Mutating a nanobody against ribosomal protein bL17

The target is large ribosomal subunit protein bL17: MKHGKVHRKLNRTAEHRKAMFANMCAALIKHEQIVTTLPKAKELRPIVEKLVTLGKKGGLDKRRQAIAEMRDIEQVKKLFDVLAPRYKDRNGGYTRIIKAGFRYGDNAAMAVIEFVDRDEDAKGRDSGPTQDNSEAEAA

The starting binder is a nanobody, numbered sequentially along its chain: QLQLVESGGGLVQAGGSLRLSCTASGSFYAIGWFRQGPGKEREFVAYIDIRNGKTYYADSVKGRFTISRDNAKNTLYLQMNSLKSEDTAVYYCAAIIEGPYYFKIVWGKGTRVTVSS

Predicted complex (target, then binder):
């Protein structure tokens, strides 16, 4: 008997968790490096690497599928036009996780997740002087 | 924009000491040090939570390194004592900015520390 992925730790809703990972995928594609808890980084990695594989396959069907997953048209464009070409000759392993060892507030281990061969200027361009995090508080 | 400027790196004999500095201004949740040795992945060294002042250290540096901050000068320090050859690395200052689903990290450009035997 085969089991699919089964997680019994869902608390709020599957929809809230899905939205969280969609936002994290978009952020990782945009900045090419983010920080989160180690369990979330490990769960995010296969999700974002599947999206890179979609981008490598290309075509309108794959773009629509990526939009449905991420719900961020701007970052789907970057995924297909920038990241997918960057990794065209790599078979998986597009990201890596660096352990940070601690977290504020709930004692979960922190981790950096980033694209291999990332554009180090991506977060500089996109992390400009916008200091108001009201969008970040909406969830 | 938050910018981080490290200084204090250099060459030192095993058993010696160095103090690294990082000038950082702006709003962040926490600030600390990572390092990357030759042929190794970048790893955590030490960290201060700005809200409560608690410090955290990697096991490999506990008892030898002390992290501290001068709030008036917006400067983070890493006092490194009893240095070993294994401590040879580029040391990066890093600031953590909180978001609702993830954190952003801002890195300095790094300062090289070489510990000779």
């Amino acid at each position: 008997m085969k089991h699919g992925k089964v997680h019994r730790k869902l608390n709020r809703t599957a929809e809230h968790r899905k939205a969280m990972f969609a936002n994290m995928c978009a952020a990782l594609i945009k900045h090419e490096q983010i920080v989160t808890t180690l369990p979330k980084a490990k769960e995010l990695r296969p999700i974002v690497e599947k999206l890179v594989t979609l981008g490598k396959k290309g075509g309108l069907d794959k773009r629509r599928q990526a939009i449905a997953e991420m719900r961020d048209i701007e970052q789907v464009k970057k995924l297909f036009d920038v990241l997918a070409p960057r990794y065209k000759d790599r078979n998986g392993g597009y990201t890596r996780i660096i352990k940070a060892g601690f977290r504020y507030g709930d004692n979960a281990a922190m981790a950096v997740i980033e694209f291999v061969d990332r554009d180090e200027d991506a977060k500089g361009r996109d992390s400009g002087p916008t200091q108001d995090n009201s969008e970040a508080e909406a969830a | 924009q938050l910018q981080l400027v490290e200084s204090g790196g250099g060459l030192v004999q095993a058993g010696g000491s160095l103090r690294l500095s990082c000038t950082a201004s702006g709003s962040f949740y926490a600030i600390g040090w990572f390092r990357q040795g030759p042929g190794k992945e970048r790893e955590f060294v030490a960290y201060i939570d700005i809200r409560n002042g608690k410090t955290y250290y990697a096991d490999s540096v506990k008892g030898r390194f002390t992290i501290s901050r001068d709030n008036a000068k917006n400067t983070l320090y890493l006092q490194m004592n009893s240095l070993k050859s294994e401590d040879t690395a580029v040391y990066y200052c890093a600031a953590i900015i909180e978001g609702p689903y993830y954190f952003k990290i801002v890195w300095g450009k790094g300062t090289r520390v070489t510990v000779s035997s």

Every structure and binding outcome described here is a computer prediction, not a measurement.

What happens with Asn52Ser, in the binder's CDR2 loop, where Asn52 makes no consistent contact with the target?

The design ranks lower than the start and is dropped. It cannot be placed reliably on the target, and the contacts do not explain why.

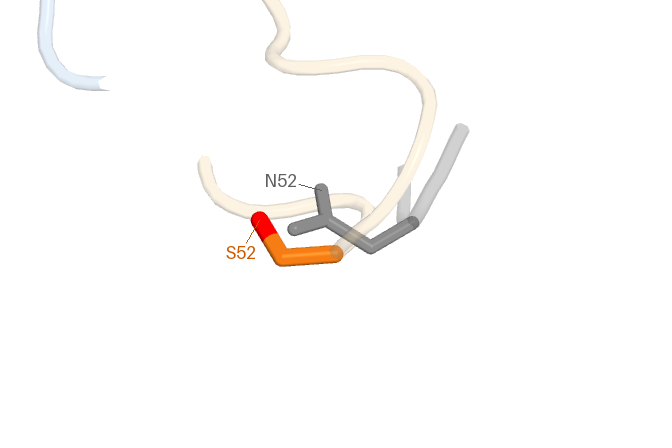
Asn52Ser with the old side chain in gray and the new in orange; target residues, blue in close-ups, are too distant to appear here. Here and below, any dashes link polar atoms that lie close in one sampled model; the text goes by what most predictions agree on, which may be fewer bonds.

How does the binder fare with Tyr29Trp in CDR1 plus Glu98Val and Tyr101Trp in CDR3? Tyr29 and Glu98 rest against target Tyr104, Glu98 also hydrogen-bonds to it, and Tyr101 lies on the target's helical Met20 and Asn23.

Predicted binding is greatly reduced, so the starting design stays. No dependable binding arrangement emerges. Valine cannot supply glutamate's hydrogen bond and two larger rings may be hard to fit, but these effects cannot be separated.

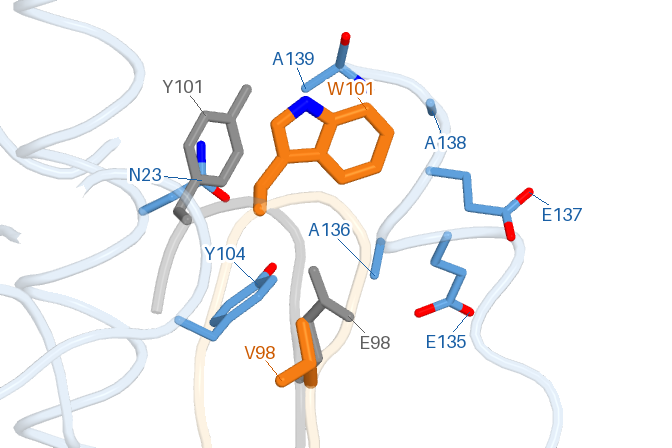
Tyr101Trp and Glu98Val overlaid on the earlier pose, with target Asn23, Tyr104 and Glu135 through Ala139.

Binder Asp49, in CDR2, has no regular partner on the target. What does Asp49Trp do?

It ranks lower and is set aside. Its placement is uncertain, perhaps because the large ring is hard to accommodate in this version of the binder.

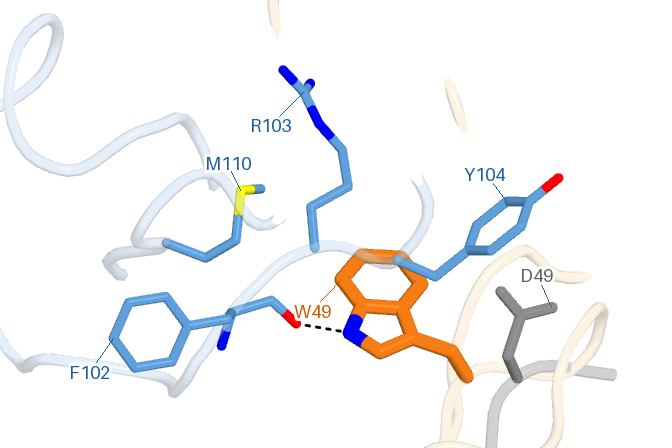
Asp49Trp beside target Phe102, Arg103, Tyr104 and Met110.

What follows from Tyr29Met, Ile105Leu and Val106Glu? Binder Tyr29 contacts target Tyr104. In CDR3, Ile105 sits against target Gln33 and Val35 and makes a backbone hydrogen bond to target Lys123, which Val106 grazes.

Predicted binding is reduced, leaving the start as the best design so far. The complex is too uncertain to interpret, though losing a ring and reshaping a hydrophobic contact could each contribute.

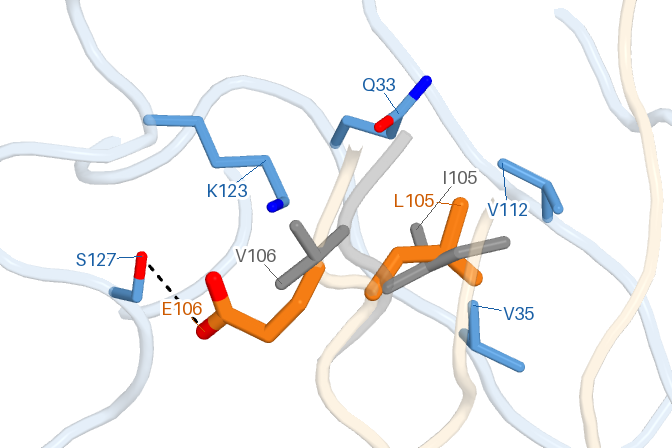
Ile105Leu and Val106Glu near target Gln33, Val35, Val112 and Lys123.

What about Ile96Leu, Gly99Arg and Phe103Tyr, all in CDR3? Ile96 brushes target Val35, and Gly99 has no lasting contact. Phe103 forms a backbone-to-backbone hydrogen bond with Val35 and packs against target Val35, Tyr104 and Met110.

This design ranks higher, and all three mutations carry forward. In a shifted pose, Leu96 packs against target Val35, while Tyr103 keeps the backbone bond and the Val35 and Met110 contacts. Arg99 finds no steady partner. Binder Tyr101 gains target Met24, and Glu98 loses its hydrogen bond to target Tyr104. Better hydrophobic fit is a plausible cause, though no single mutation can be credited.

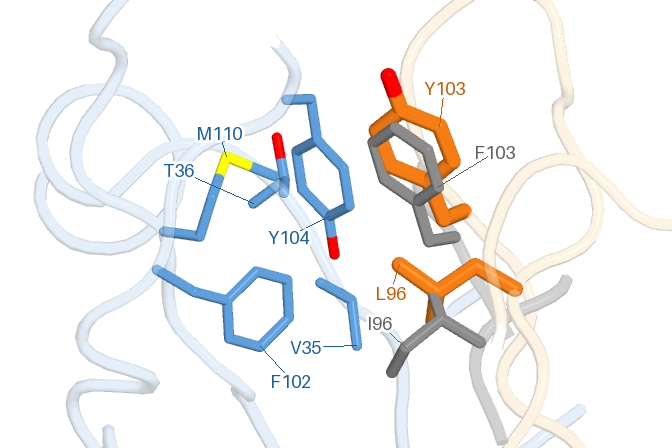
Phe103Tyr and Ile96Leu with target Val35, Thr36, Phe102, Tyr104 and Met110.

Binder Tyr56, at the far end of CDR2, now only skims target Phe102 and Arg103. How does Tyr56Ser compare?

Predicted binding is improved, and serine is kept. Ser56 makes only glancing contact with target Gly101 and Phe102, so the contacts offer little explanation. Possibly the ring contributes too little in this pose to offset its bulk.

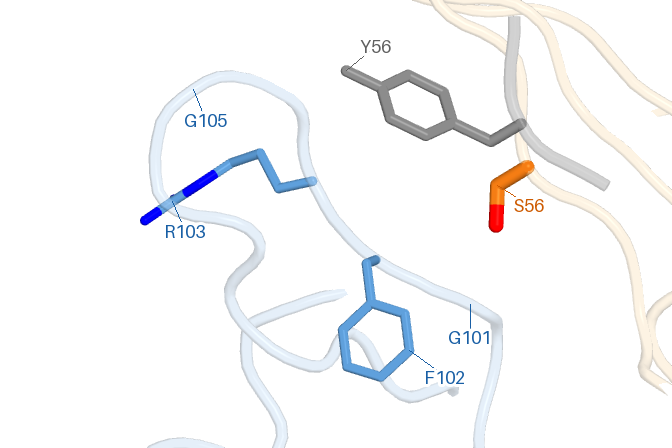
Tyr56Ser near target Gly101, Phe102 and Arg103.

What is the effect of Tyr47Glu, just before CDR2? Binder Tyr47 lies against target Phe102 and hydrogen-bonds to the backbone of Phe102 and Arg103.

The design ranks about level, so Tyr47 stays. Glu47 contacts target Gly101 and Phe102 and retains a bond to the Phe102 backbone. As the binder moves, its Ala30, Phe34 and Leu96 gain contact with Phe102, while its Asn52 and Lys54 leave target Tyr104. The gains and losses may cancel.

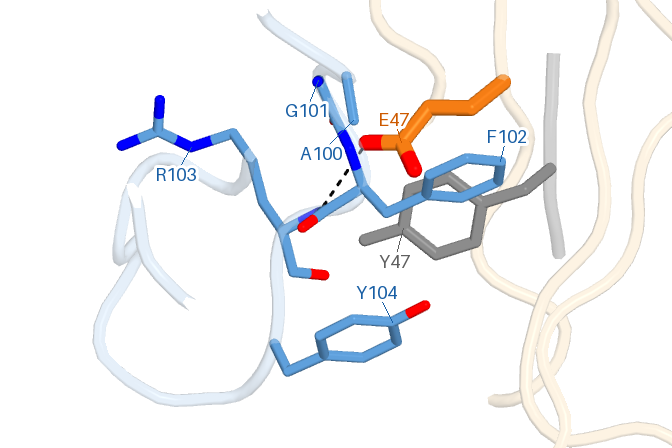
Tyr47Glu alongside target Ala100 through Tyr104.

What do Asp49Trp, Glu98Asn and Lys104Leu do together? Binder Asp49 now grazes target Tyr104, Glu98 has no consistent contact, and Lys104 in CDR3 leans on the target's helical His31.

The combination ranks higher and becomes the best design so far. Trp49 packs against target Arg103 and Tyr104 and hydrogen-bonds to the Phe102 backbone. Leu104 keeps the His31 contact, and Asn98 remains unengaged. The pose shifts: binder Phe34 gains target Ala100, Glu41 loses a salt bridge to target Arg96, and Tyr47 loses its packing and hydrogen bond with target Phe102. The tryptophan's contacts look useful, but it ranked lower alone in the starting design, so any benefit probably depends on the other mutations now present.

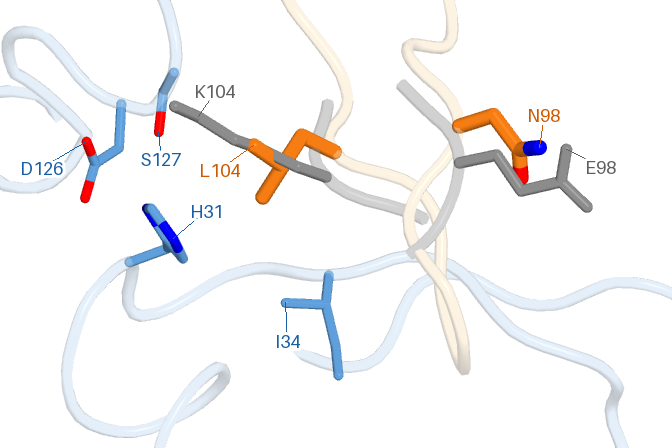
Lys104Leu and Glu98Asn with target His31, Ile34, Asp126 and Ser127.

How do Arg51Ala, Asn52Ser and Ile97Leu affect the binder? Its Asn52 rests on target Tyr104, while Arg51 in CDR2 and Ile97 in CDR3 lack steady partners.

Predicted binding is essentially unchanged, and none is adopted. Ser52 still meets Tyr104, and Leu97 reaches target Ser127 and Thr130. Those lie toward the target's possibly flexible tail, where added contact may be worth little.

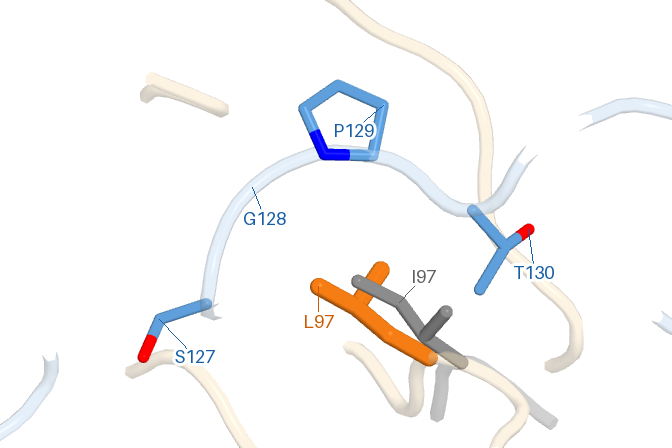
Ile97Leu beside target Ser127 through Thr130.

What comes of Asn52Ser with Leu96Arg and Tyr103Arg? Binder Asn52 contacts target Tyr104, and Leu96 contacts target Val35. Tyr103 packs against target Val35 and Met110, pairs with the Val35 backbone and hydrogen-bonds to target Arg103.

The design ranks far lower and is discarded. No reliable pose is found. The likeliest reason is that two charged side chains are placed against a hydrophobic patch, where shedding their water is costly, although neither is tested alone.

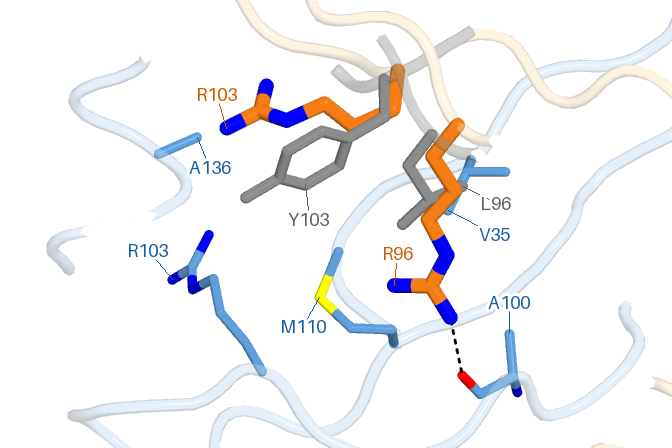
Tyr103Arg and Leu96Arg near target Val35, Ala100, Arg103 and Met110.

Binder Tyr101 lies across target Met20, Asn23 and Met24. What does Tyr101Trp do on its own?

The ranking hardly moves, and tyrosine stays. Tryptophan covers the same helical residues, suggesting that a bigger ring finds nothing more to grip.

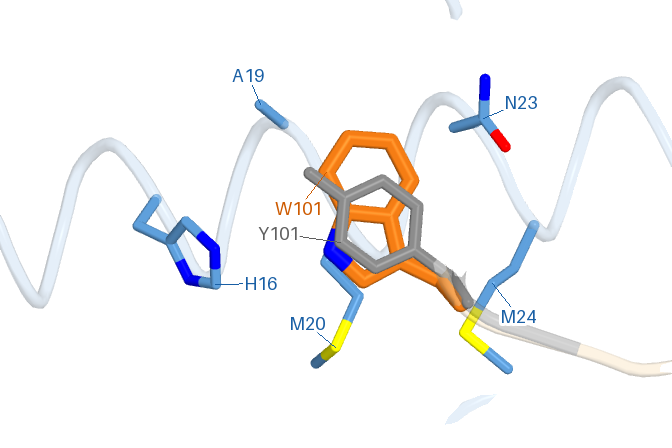
Tyr101Trp with target His16, Ala19, Met20, Asn23 and Met24.

And what does Tyr101Val do against the same target Met20, Asn23 and Met24?

Predicted binding is about the same, so tyrosine is again retained. With a shift in pose, valine keeps both methionines but loses Asn23. A modest hydrophobic contact seems sufficient here.

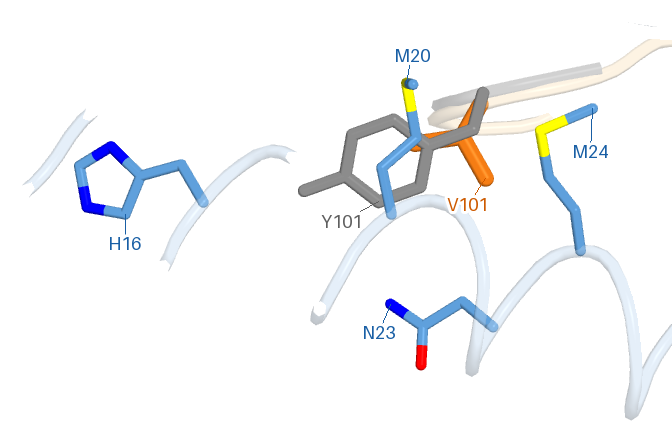
Tyr101Val with target His16, Met20, Asn23 and Met24.

Where do Asn52Tyr, Tyr101Met and Ile105Met leave the design? Binder Asn52 touches target Tyr104, and Tyr101 lies on the same helix. Ile105 contacts target Gln33 and Val35, with a backbone hydrogen bond to Lys123.

It roughly ties with the best design so far and is not taken forward. The binder repositions, with Tyr52 on target Tyr104 and Met101 on target Met20 and Asn23. Met105 keeps target Val35 and trades Gln33 and Lys123 for Val112. These sites appear to accept alternative ways of packing.

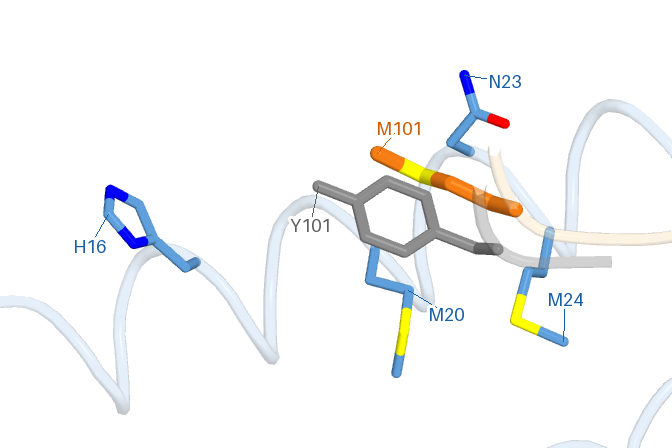
Tyr101Met with target His16, Met20, Asn23 and Met24.

What results from Asn52Val, Tyr102Asp and Leu104Gln? Binder Asn52 meets target Tyr104, Tyr102 in CDR3 spans target Ala27 and Ile34, and Leu104 rests on target His31.

Predicted binding is reduced, and the mutations are dropped. Val52 keeps Tyr104, and Gln104 keeps His31 while adding a hydrogen bond to the target Lys123 backbone. Asp102 holds only Ile34. In the altered pose, binder Tyr29 reaches target Asp132 and Glu135. Replacing a ring with a short, charged group on a hydrophobic surface may outweigh these additions.

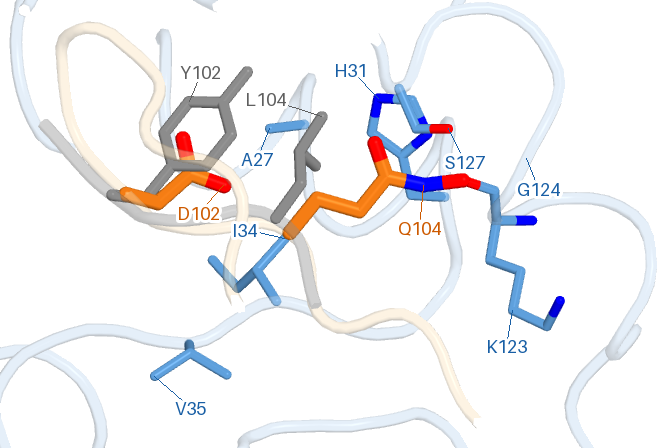
Leu104Gln and Tyr102Asp near target Ala27, His31, Ile34 and Lys123.

Binder Ser56 lightly touches target Gly101 and Phe102. What happens when Ser56Tyr restores the original residue?

The design ranks higher, and tyrosine is carried forward. The pose adjusts, and Tyr56 packs against target Phe102, Arg103 and Tyr104, hydrogen-bonding to the Arg103 backbone and to Asn107. Binder Tyr47 gains packing on target Ala100 and bonds to the backbone of Ala100 and Phe102. Since removing this ring helped earlier, its value probably depends on its surroundings, which now include Trp49 and a different pose.

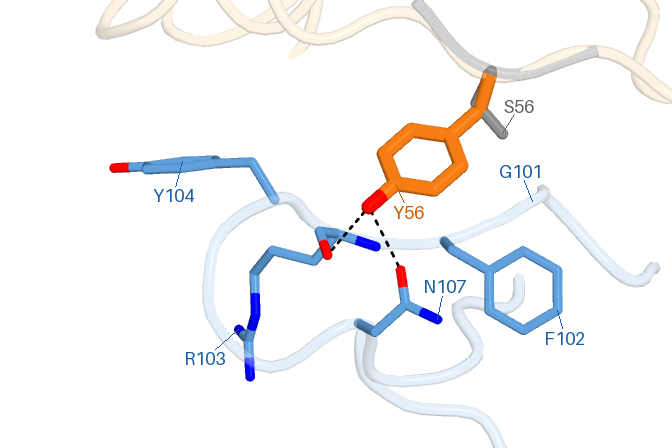
Ser56Tyr with target Gly101 through Tyr104 and Asn107.

How does the binder respond to Tyr47Met, Trp49Ile and Arg51Phe? Tyr47 rests on target Ala100 and bonds to the Ala100 and Phe102 backbone. Trp49 also bonds to the Phe102 backbone and covers target Phe102 through Tyr104, and Arg51 touches Tyr104.

This design ranks lower and is not kept. Phe51 still meets target Tyr104, but Ile49 scarcely reaches it and Met47 has no steady contact. Binder Tyr56 also loses its hold on target Arg103 and Tyr104. The rings at 47 and 49 likely provide reach and hydrogen bonds that their replacements lack, and may help position Tyr56.

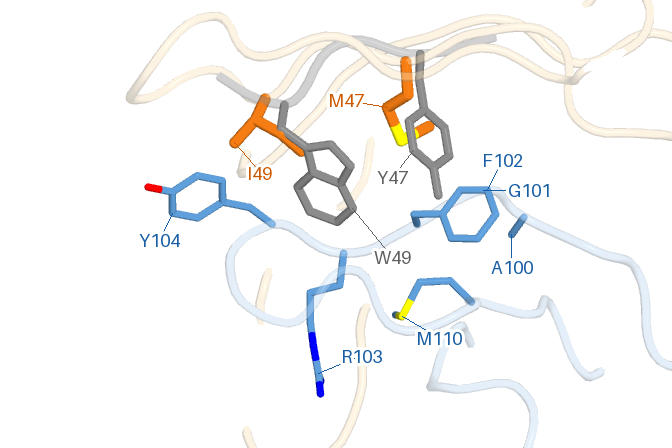
Trp49Ile and Tyr47Met with target Ala100 through Tyr104 and Met110.

The best design overall is the one with Tyr56 restored. It carries Asp49Trp, Ile96Leu, Glu98Asn, Gly99Arg, Phe103Tyr and Lys104Leu, ranks far higher than the start, and has a confidently predicted interface. Its sequence is: QLQLVESGGGLVQAGGSLRLSCTASGSFYAIGWFRQGPGKEREFVAYIWIRNGKTYYADSVKGRFTISRDNAKNTLYLQMNSLKSEDTAVYYCAALINRPYYYLIVWGKGTRVTVSS

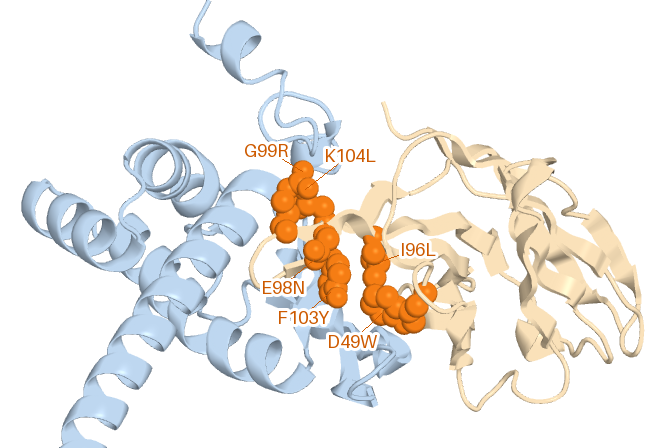
The final complex, with the target pale blue, the binder pale orange and side chains that differ from the start as orange spheres.

The predictions favor a binder that engages two regions of this target. The first is the largely hydrophobic surface around target Ile34, Val35 and Met110 and the neighboring helix. Binder Leu96, Tyr102, Tyr103, Leu104 and Ile105 cover it with aliphatic and aromatic side chains, while Tyr103 pairs with the Val35 backbone and Trp107 hydrogen-bonds to target Gln33. The second is the target stretch from Ala100 to Asn107. Here the favored residues are aromatics that can also form hydrogen bonds: binder Tyr47, Trp49 and Tyr56, supported by framework Phe34 and Phe44. Trp49 and Tyr56 are favored only in some settings, so they are best judged together with the rest of the interface.

Binder position 101 accepts hydrophobic side chains of varied size with little predicted change, and extra contacts with the target's tail bring no evident gain. The predictions argue against charged residues at binder positions 96, 102 and 103, and against removing the rings at 47 and 49 together, though each warning comes from designs with several mutations.